Client: Here is the sequence of the target, an SMI1/KNR4 family protein: METIFEVNYQNPIGDIDDDIDDELTPFQYALEELRRYAEPEFYIKLKGDYRVHFYIYADITACYEDIVKSVKRVKNNWAGKDDIWFCEQGSDFYFYYEIKDKGVELEYKKGPDVGIYNGKIPDMKLFISKLEYIQVWETLFKELSTLIEEKLNKKINLPF

And here is the starting design, a 64-residue minibinder: GSRPASEEEKEYIFESALPLLVQFVPDEEEAKEMIRQVIEENKGASYDKLSRAIKRFLLKIYKQ

In silico complex, binder last:
């Protein structure tokens, strides 16, 4: 299981609405600002070279709290089950996770409204190390932090 | 701030959210009314702000 992060430059098409929600965390706020300057691509590689696609400015910003919570739980050796629903149109898939002493049982599961690209990825379960789960998300947030610093001249602390 | 979401933008948000919400609120008319209420509660919000409010609402229903 591994992070795939690529910065593919595209010109923003049309006016991007800059009414940014004051209730966002500093990191989420910076992501909303970042969308005017960059369109990074994010995938998580699963078994069999399958790559689950994520929309940064939709999936990651909307599920920010659930993602951060999951990473903190693994770091703190919390034991239990929870999930993250990536509920953007064209996404509609889940990461179910169970945190155990020796690792994390992760399940990728599609919802009925999943988009064509992620819809071709079979539902699957993985058992991965705690470090591997943490590194997948840490790598993404470090890459985003670097891009935020480059484009916005802002230093933002990681949320975990 | 930005300008308020247009009627076309509100319609797009409504149409995008409905198939996701009906996964957990199977009475379609009830689901439609819930979305309309969130849109009304965020009257005057920009497209991006309204879209985020709808997504937060979807996640709240899911975690109920």
């Amino acid at each position: 299981m591994e992070t795939i992060f690529e910065v593919n430059y595209q010109n923003p098409i049309g006016d991007i609405d800059d009414d940014i929600d004051d209730e966002l965390t500093p990191f989420q706020y910076a992501l909303e600002e970042l969308r005017r300057y960059a369109e990074p691509e994010f995938y998580i590689k699963l078994k069999g070279d399958y790559r689950v696609h994520f929309y940064i400015y939709a999936d990651i910003t909307a599920c920010y709290e659930d993602i951060v919570k999951s990473v903190k739980r693994v770091k703190n050796n919390w034991a239990g089950k929870d999930d993250i629903w990536f509920c953007e149109q064209g996404s509609d898939f889940y990461f179910y996770y169970e945190i155990k002493d020796k690792g994390v049982e992760l399940e990728y599961k599609k919802g009925p409204d999943v988009g064509i690209y992620n819809g071709k990825i079979p539902d699957m379960k993985l058992f991965i190390s705690k470090l591997e789960y943490i590194q997948v998300w840490e790598t993404l947030f470090k890459e985003l932090s670097t891009l935020i610093e480059e484009k916005l001249n802002k230093k933002i602390n990681l949320p975990f | 701030g930005s300008r308020p979401a247009s009627e076309e933008e509100k319609e797009y948000i409504f149409e995008s959210a409905l198939p996701l919400l009906v996964q957990f609120v199977p009475d379609e008319e009830e689901a439609k009314e819930m979305i309309r209420q969130v849109i009304e509660e965020n009257k005057g919000a920009s497209y991006d702000k309204l879209s985020r409010a709808i997504k937060r609402f979807l996640l709240k229903i899911y975690k109920q």

Where do they meet?

Consultant: The binder's first and third helices cover target Trp85, Cys87 and Tyr94. Around these lie acidic target residues, including Glu32, Asp82, Asp83, Glu88 and Asp92, while a loop carrying Asp17, Asp19 and Asp21 extends the site. Every structure and outcome here is computed, and none is measured.

Client: What does Tyr62Asn do in the binder's third helix?

Consultant: Predicted binding is about the same, so the starting design remains the current lead. Asparagine keeps the hydrogen bond to target Asp83 and the contact with Trp85, but gives up packing against Asp83 and Tyr94. Binder Leu20 also reaches target Cys87. The ring appears dispensable.

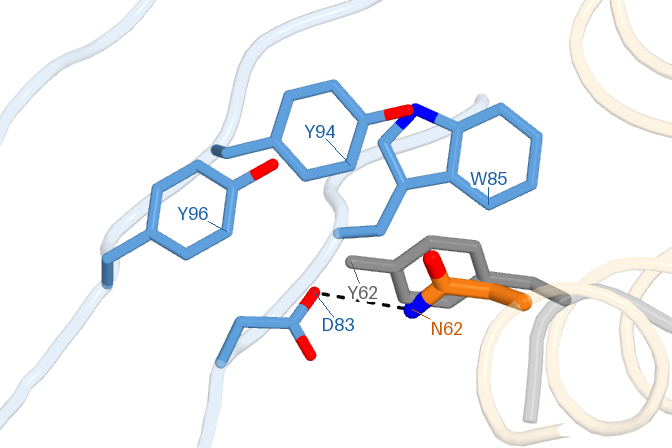
Tyr62Asn beside target Asp83, Trp85 and Tyr94, with the old side chain gray, the new one orange and target residues blue. Dashes in these pictures mark polar contacts in a single prediction; some don't hold up in repeat predictions, and the text doesn't count them.

Client: How about Arg52Ala, Leu59Val and Lys63Ser, all in that helix?

Consultant: That is a large predicted loss, and the mutant is dropped. In the lead, Arg52 forms a salt bridge with target Glu32, Leu59 rests against target Trp85 and Cys87, and Lys63 pairs with target Asp82 and Asp83. The mutant cannot be placed reliably. Removing positive charges and shortening a hydrophobic contact could each contribute.

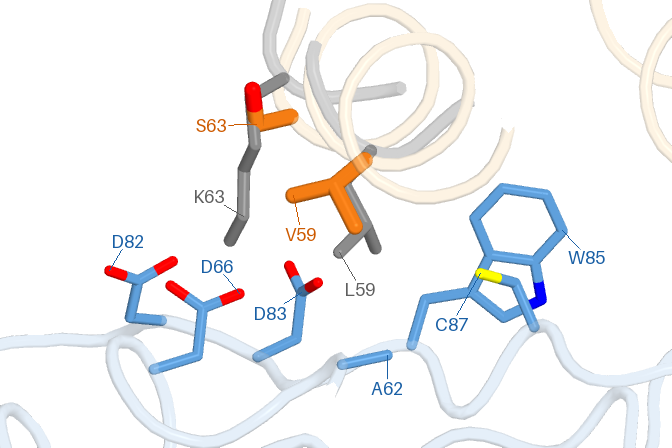
Leu59Val and Lys63Ser, overlaid on the earlier pose, near target Asp82, Asp83, Trp85 and Cys87.

Client: And Tyr47Phe with Tyr62Trp?

Consultant: The pair underperforms badly in silico and is set aside, with no dependable pose. Tryptophan may be too bulky where Tyr62 fits against target Asp83, Trp85 and Tyr94. Binder Tyr47 has no consistent target contact, but its hydroxyl might matter to the fold.

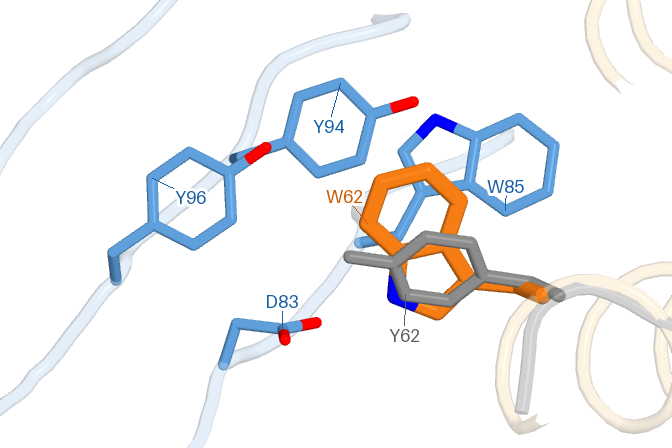
Tyr62Trp, overlaid on the earlier pose, near target Asp83, Trp85 and Tyr94.

Client: What about Pro19Ser and Phe24His in the first helix?

Consultant: This mutant is predicted to bind better and becomes the current lead. Proline only grazes target Asp113, whereas serine hydrogen-bonds to it. Histidine preserves phenylalanine's packing on target Trp85 and adds a hydrogen bond to Tyr94. Either bond could help, as could removing a proline from a helix.

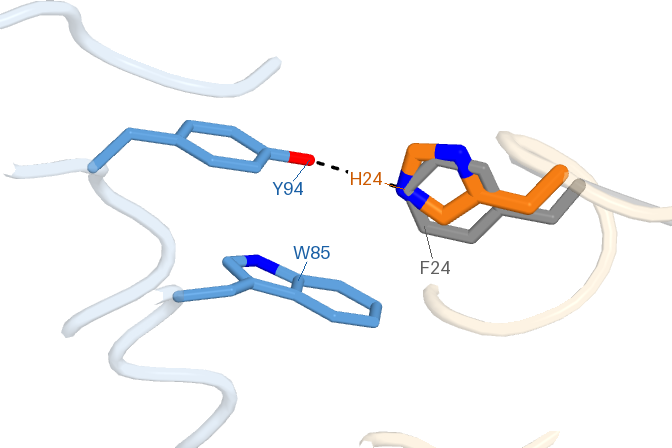
Phe24His beside target Trp85 and Tyr94.

Client: How do Tyr12Glu and Lys63Phe fare?

Consultant: They are far inferior by the score, and neither is kept. The binding mode becomes uncertain. In the lead, Tyr12 packs against and hydrogen-bonds to target Gln89. Glutamate brings negative charge toward an acidic surface, while phenylalanine cannot reproduce Lys63's salt bridges to target Asp82 and Asp83. Both are plausible costs.

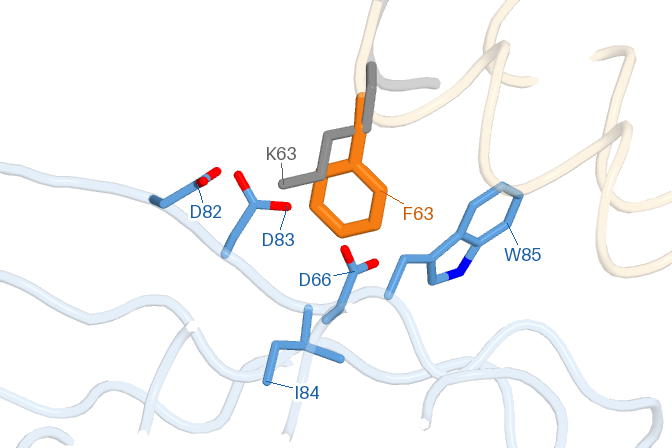
Lys63Phe, overlaid on the earlier pose, near target Asp82 and Asp83.

Client: What happens with Asp48Ser and Leu59Lys in the third helix?

Consultant: Predicted binding is weaker, so the lead stands. Serine escapes Asp48's repulsion from target Asp17 but forfeits its salt bridge to Arg35. Lysine finds target Asp66 and the backbone of Ala62, yet loses leucine's packing on Trp85. Binder Leu58 also leaves target Cys87. The new polar contacts apparently fail to repay these losses.

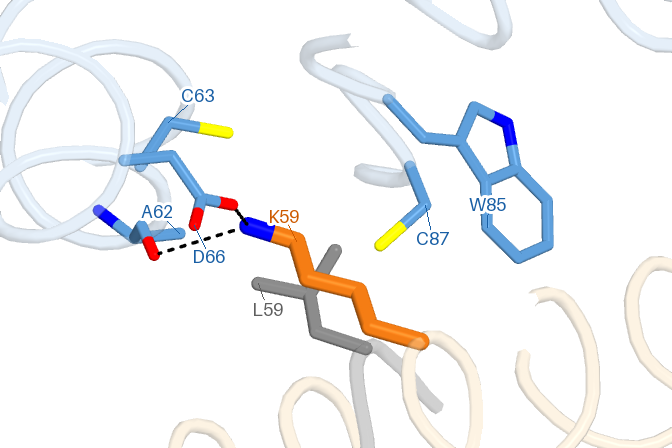
Leu59Lys among target Ala62, Asp66, Trp85 and Cys87.

Client: And Gln23Thr with Lys63Ala?

Consultant: A steep predicted loss rules them out, and no trustworthy pose emerges. Binder Gln23 hydrogen-bonds to target Asp92 and Asp113 and lies against Pro112; threonine may be too short for that. Alanine also removes the charge facing target Asp82 and Asp83, so the cause could be either change.

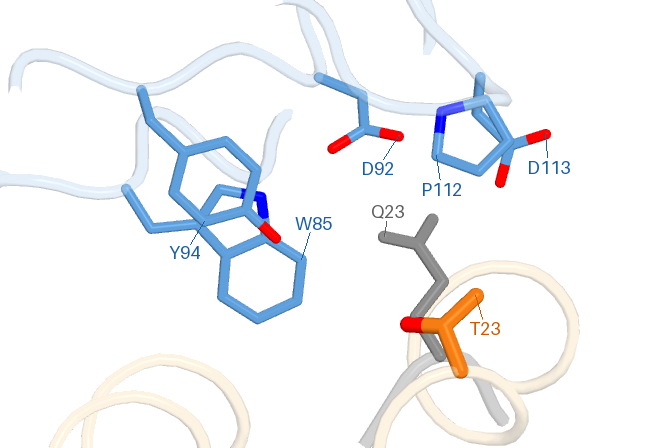
Gln23Thr, overlaid on the earlier pose, near target Asp92, Pro112 and Asp113.

Client: What does Ser2His do in the binder's N-terminal loop?

Consultant: It ties in silico and is not carried forward. Serine only brushes target Asp17, Asp18 and Asp19 in the current lead. Histidine settles against Asp19, but binder Asp48 loses its salt bridge to target Arg35, perhaps cancelling any benefit.

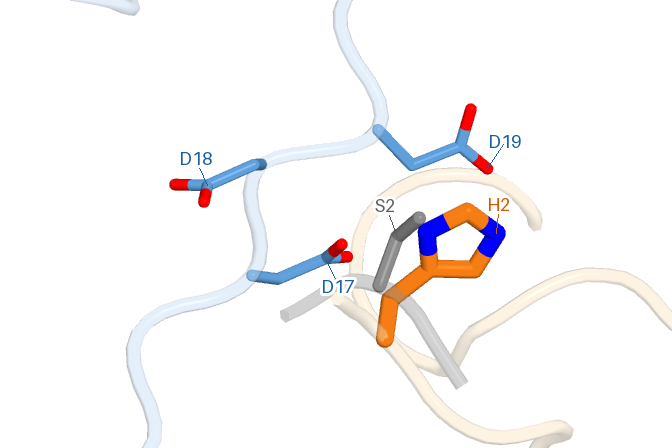
Ser2His beside target Asp17, Asp18 and Asp19.

Client: How about Gly1Asn, Ser16Ala and Leu58Met?

Consultant: The mutant is superior by the score, and all three enter the current lead. Position 1 still just skims the target, Ala16 rests on target Gln89 as serine does, and Met58 retains leucine's contact with target Cys87. Binder His24 gains packing on target Tyr94. Alanine's helix preference or methionine's flexibility might improve the fit, but the contacts explain little.

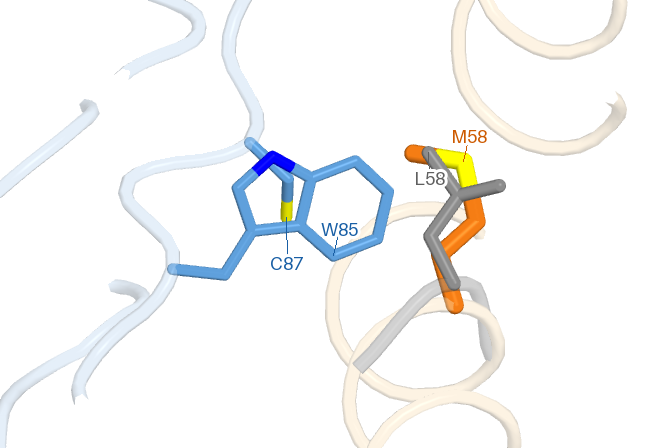
Leu58Met beside target Trp85 and Cys87.

Client: What about Gln23Trp and Lys49Tyr?

Consultant: They are predicted to bind much worse and are discarded. Tryptophan still touches target Pro112 but loses glutamine's hydrogen bonds, in this lead to Asp92 and Tyr94. In the third helix, Tyr49 lies against target Asp19 and Asp21 without lysine's salt bridge to Asp19. Aromatic packing seems a poor substitute for these polar interactions.

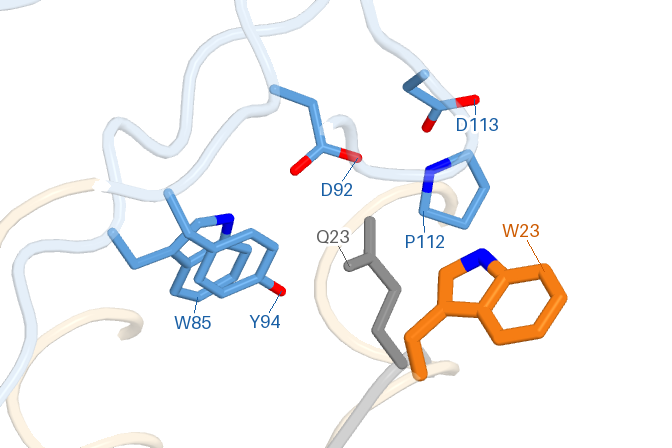
Gln23Trp near target Asp92, Tyr94 and Pro112.

Client: And Tyr12Lys, Gln23Phe and Asp48Asn together?

Consultant: This combination underperforms in silico, leaving the lead in place. Lys12 loses tyrosine's light contact with target Gln89. Phe23 keeps target Pro112 but cannot hydrogen-bond to Asp92 or Tyr94, and binder His24 stops packing on that tyrosine. Asn48 trades the salt bridge for hydrogen bonds to target Arg35 and Asp18. Position 23 is a suspect again, though not isolated.

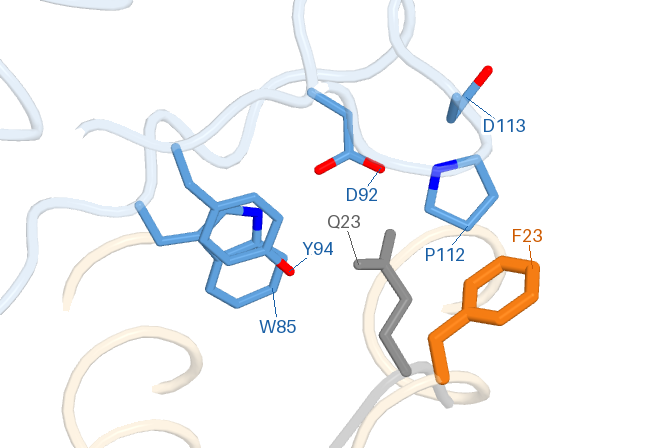
Gln23Phe near target Asp92, Tyr94 and Pro112.

Client: How do Asp48Glu and Arg52Lys compare with the lead?

Consultant: Predicted binding is far weaker, so neither stays. Glu48 still pairs with target Arg35, and Lys52 with target Glu32. However, arginine's packing on Glu32 and hydrogen bond to the target's Asp19 backbone disappear, and binder Lys55 leaves target Cys87. Shape may matter as well as charge, although these contacts hardly explain so large a drop.

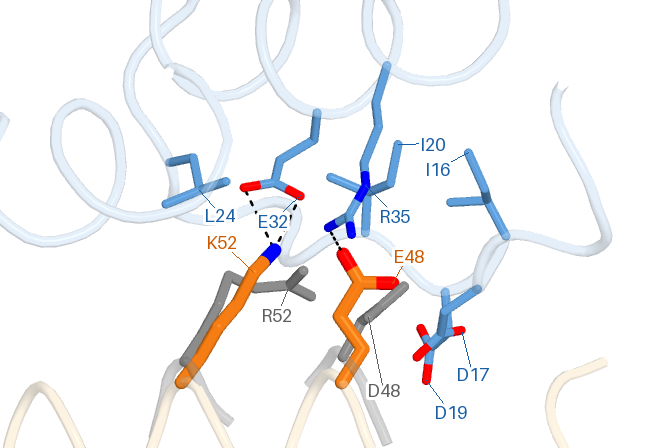
Arg52Lys and Asp48Glu near target Asp17, Asp19, Glu32 and Arg35.

Client: What does Tyr62Asn do on the current lead?

Consultant: Here it gives a predicted gain and is carried forward. As before, asparagine holds the hydrogen bond to target Asp83 and the contact with Trp85 while releasing Tyr94. Binder His24 now engages that tyrosine, perhaps making the ring at 62 redundant, though the contacts do not settle why. A neutral change can become useful in a different background.

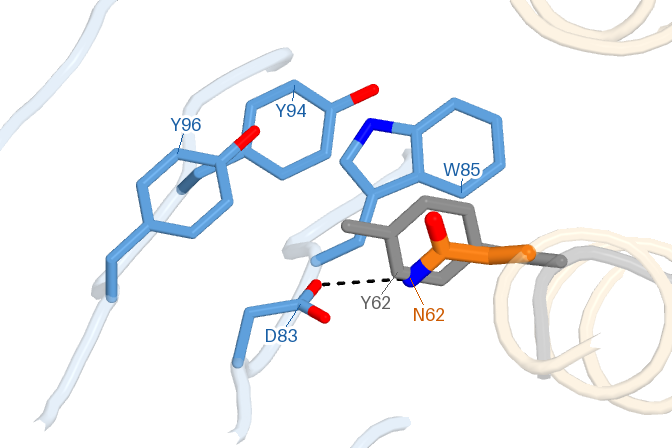
Tyr62Asn beside target Asp83, Trp85 and Tyr94.

Client: And Leu20Phe with Leu59Thr?

Consultant: The mutant is far inferior by the score and is dropped, lacking a credible pose. Binder Leu20 nestles among target Trp85, Glu88, Asp92 and Asp113, where phenylalanine may not fit. Threonine is shorter and more polar than Leu59, so it probably covers target Trp85 and Cys87 less well.

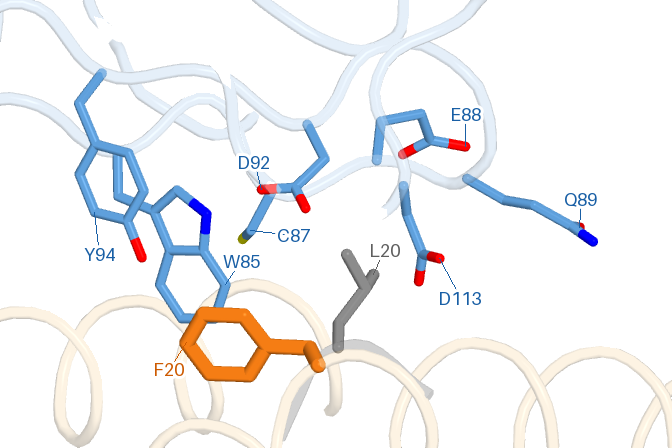
Leu20Phe, overlaid on the earlier pose, among target Trp85, Glu88, Asp92 and Asp113.

Client: What about Glu15Ser in the first helix?

Consultant: Predicted binding is essentially unchanged, and the lead keeps its glutamate. Neither side chain makes lasting contact with the target, which probably explains why removing this negative charge matters so little.

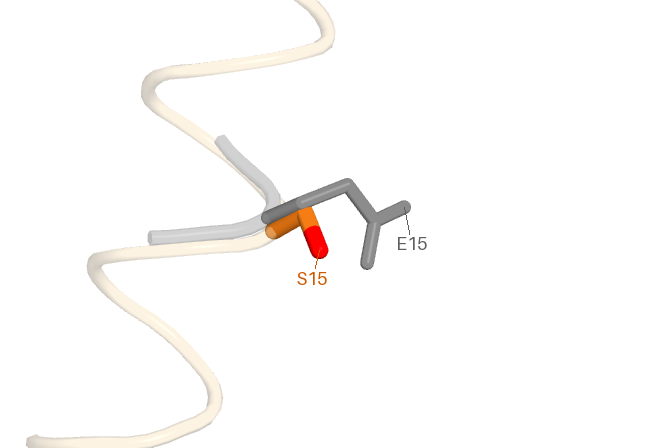
Glu15Ser, with no target residue close enough to be drawn.

Client: How do Ala16Glu, Leu20Ser and Leu59Thr fare?

Consultant: They bring a large predicted loss, and none is retained. The complex cannot be modelled with confidence. Glutamate adds bulk and negative charge where Ala16 meets target Gln89, near Glu88. Replacing both leucines with small polar residues probably also strips hydrophobic cover from target Trp85.

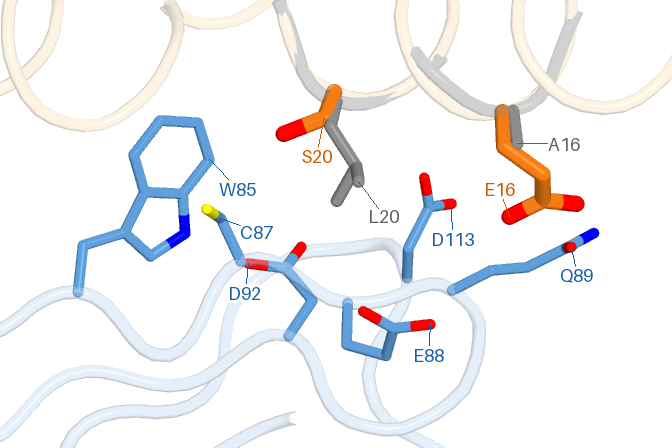
Leu20Ser and Ala16Glu, overlaid on the earlier pose, near target Trp85, Glu88 and Gln89.

Client: What does Lys63Met do by itself?

Consultant: It is predicted to bind far worse, with no reliable pose, so lysine stays. Methionine has similar length but cannot form salt bridges to target Asp82 and Asp83, or the side-chain hydrogen bond lysine can offer the Asp83 backbone. This isolated change points to the charged tip, and fits the predicted losses of the mutants carrying serine, phenylalanine or alanine there.

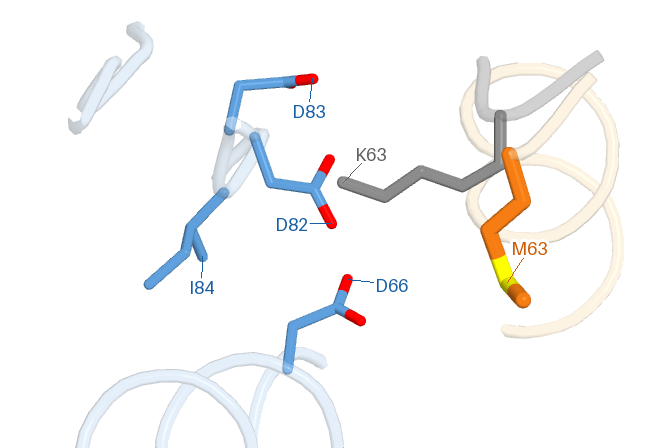
Lys63Met, overlaid on the earlier pose, near target Asp82 and Asp83.

Client: And Met58Leu, Leu59Lys and Asn62His?

Consultant: The trio underperforms in silico and is not adopted. Leu58 keeps methionine's contacts with target Trp85 and Cys87, and His62 retains the bond to target Asp83 while adding packing on Asp83 and Tyr94. Lys59 again pairs with target Asp66, but exchanges packing on Trp85 for a bond to its backbone. Binder Tyr12 and Lys55 also lose contacts with target Gln89 and Cys87, respectively. Lost hydrophobic cover is one possible cause.

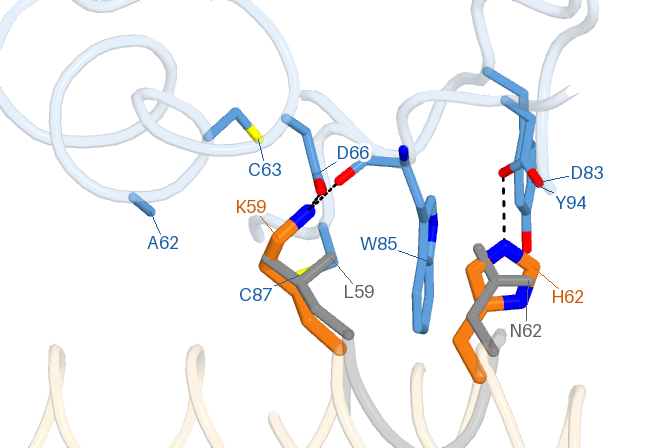
Leu59Lys and Asn62His near target Asp66, Asp83, Trp85 and Tyr94.

Client: Which design comes out best overall?

Consultant: The one carrying Gly1Asn, Ser16Ala, Pro19Ser, Phe24His, Leu58Met and Tyr62Asn. It is predicted to bind far better than the start, with a confidently modelled interface.

Its sequence is: NSRPASEEEKEYIFEAALSLLVQHVPDEEEAKEMIRQVIEENKGASYDKLSRAIKRFMLKINKQ

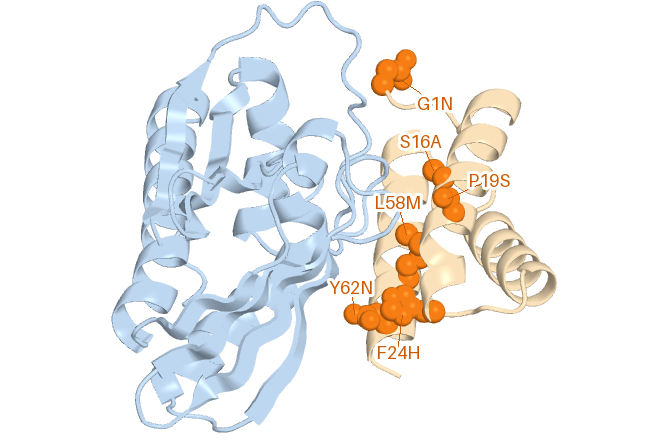
The whole final complex, with the target pale blue, the binder pale orange and side chains that differ from the start as orange spheres.

Client: So what does this target want from a binder?

Consultant: The predictions favor hydrophobic cover over target Trp85 and Cys87, supplied by binder Leu20, Met58 and Leu59, surrounded by well-placed polar groups. Binder Lys63, facing target Asp82 and Asp83, has the clearest individual support. Binder Arg52, Lys55 and Arg56 pair with target Glu32, Glu88 and Asp21, respectively, while binder Asp48 meets target Arg35.

They also favor hydrogen bonding from binder Ser19, Gln23 and His24 to target Asp113, Asp92 and Tyr94, and a compact asparagine at 62 against target Asp83. Binder positions 2 and 15 tolerate the changes tried.

The predictions argue against removing the charge at 63. More tentatively, since those changes come in groups, they discourage replacing the leucines at 20 and 59, putting aromatic rings at 23, adding acids near target Gln89, or assuming that swaps of like charge at 48 and 52 are harmless.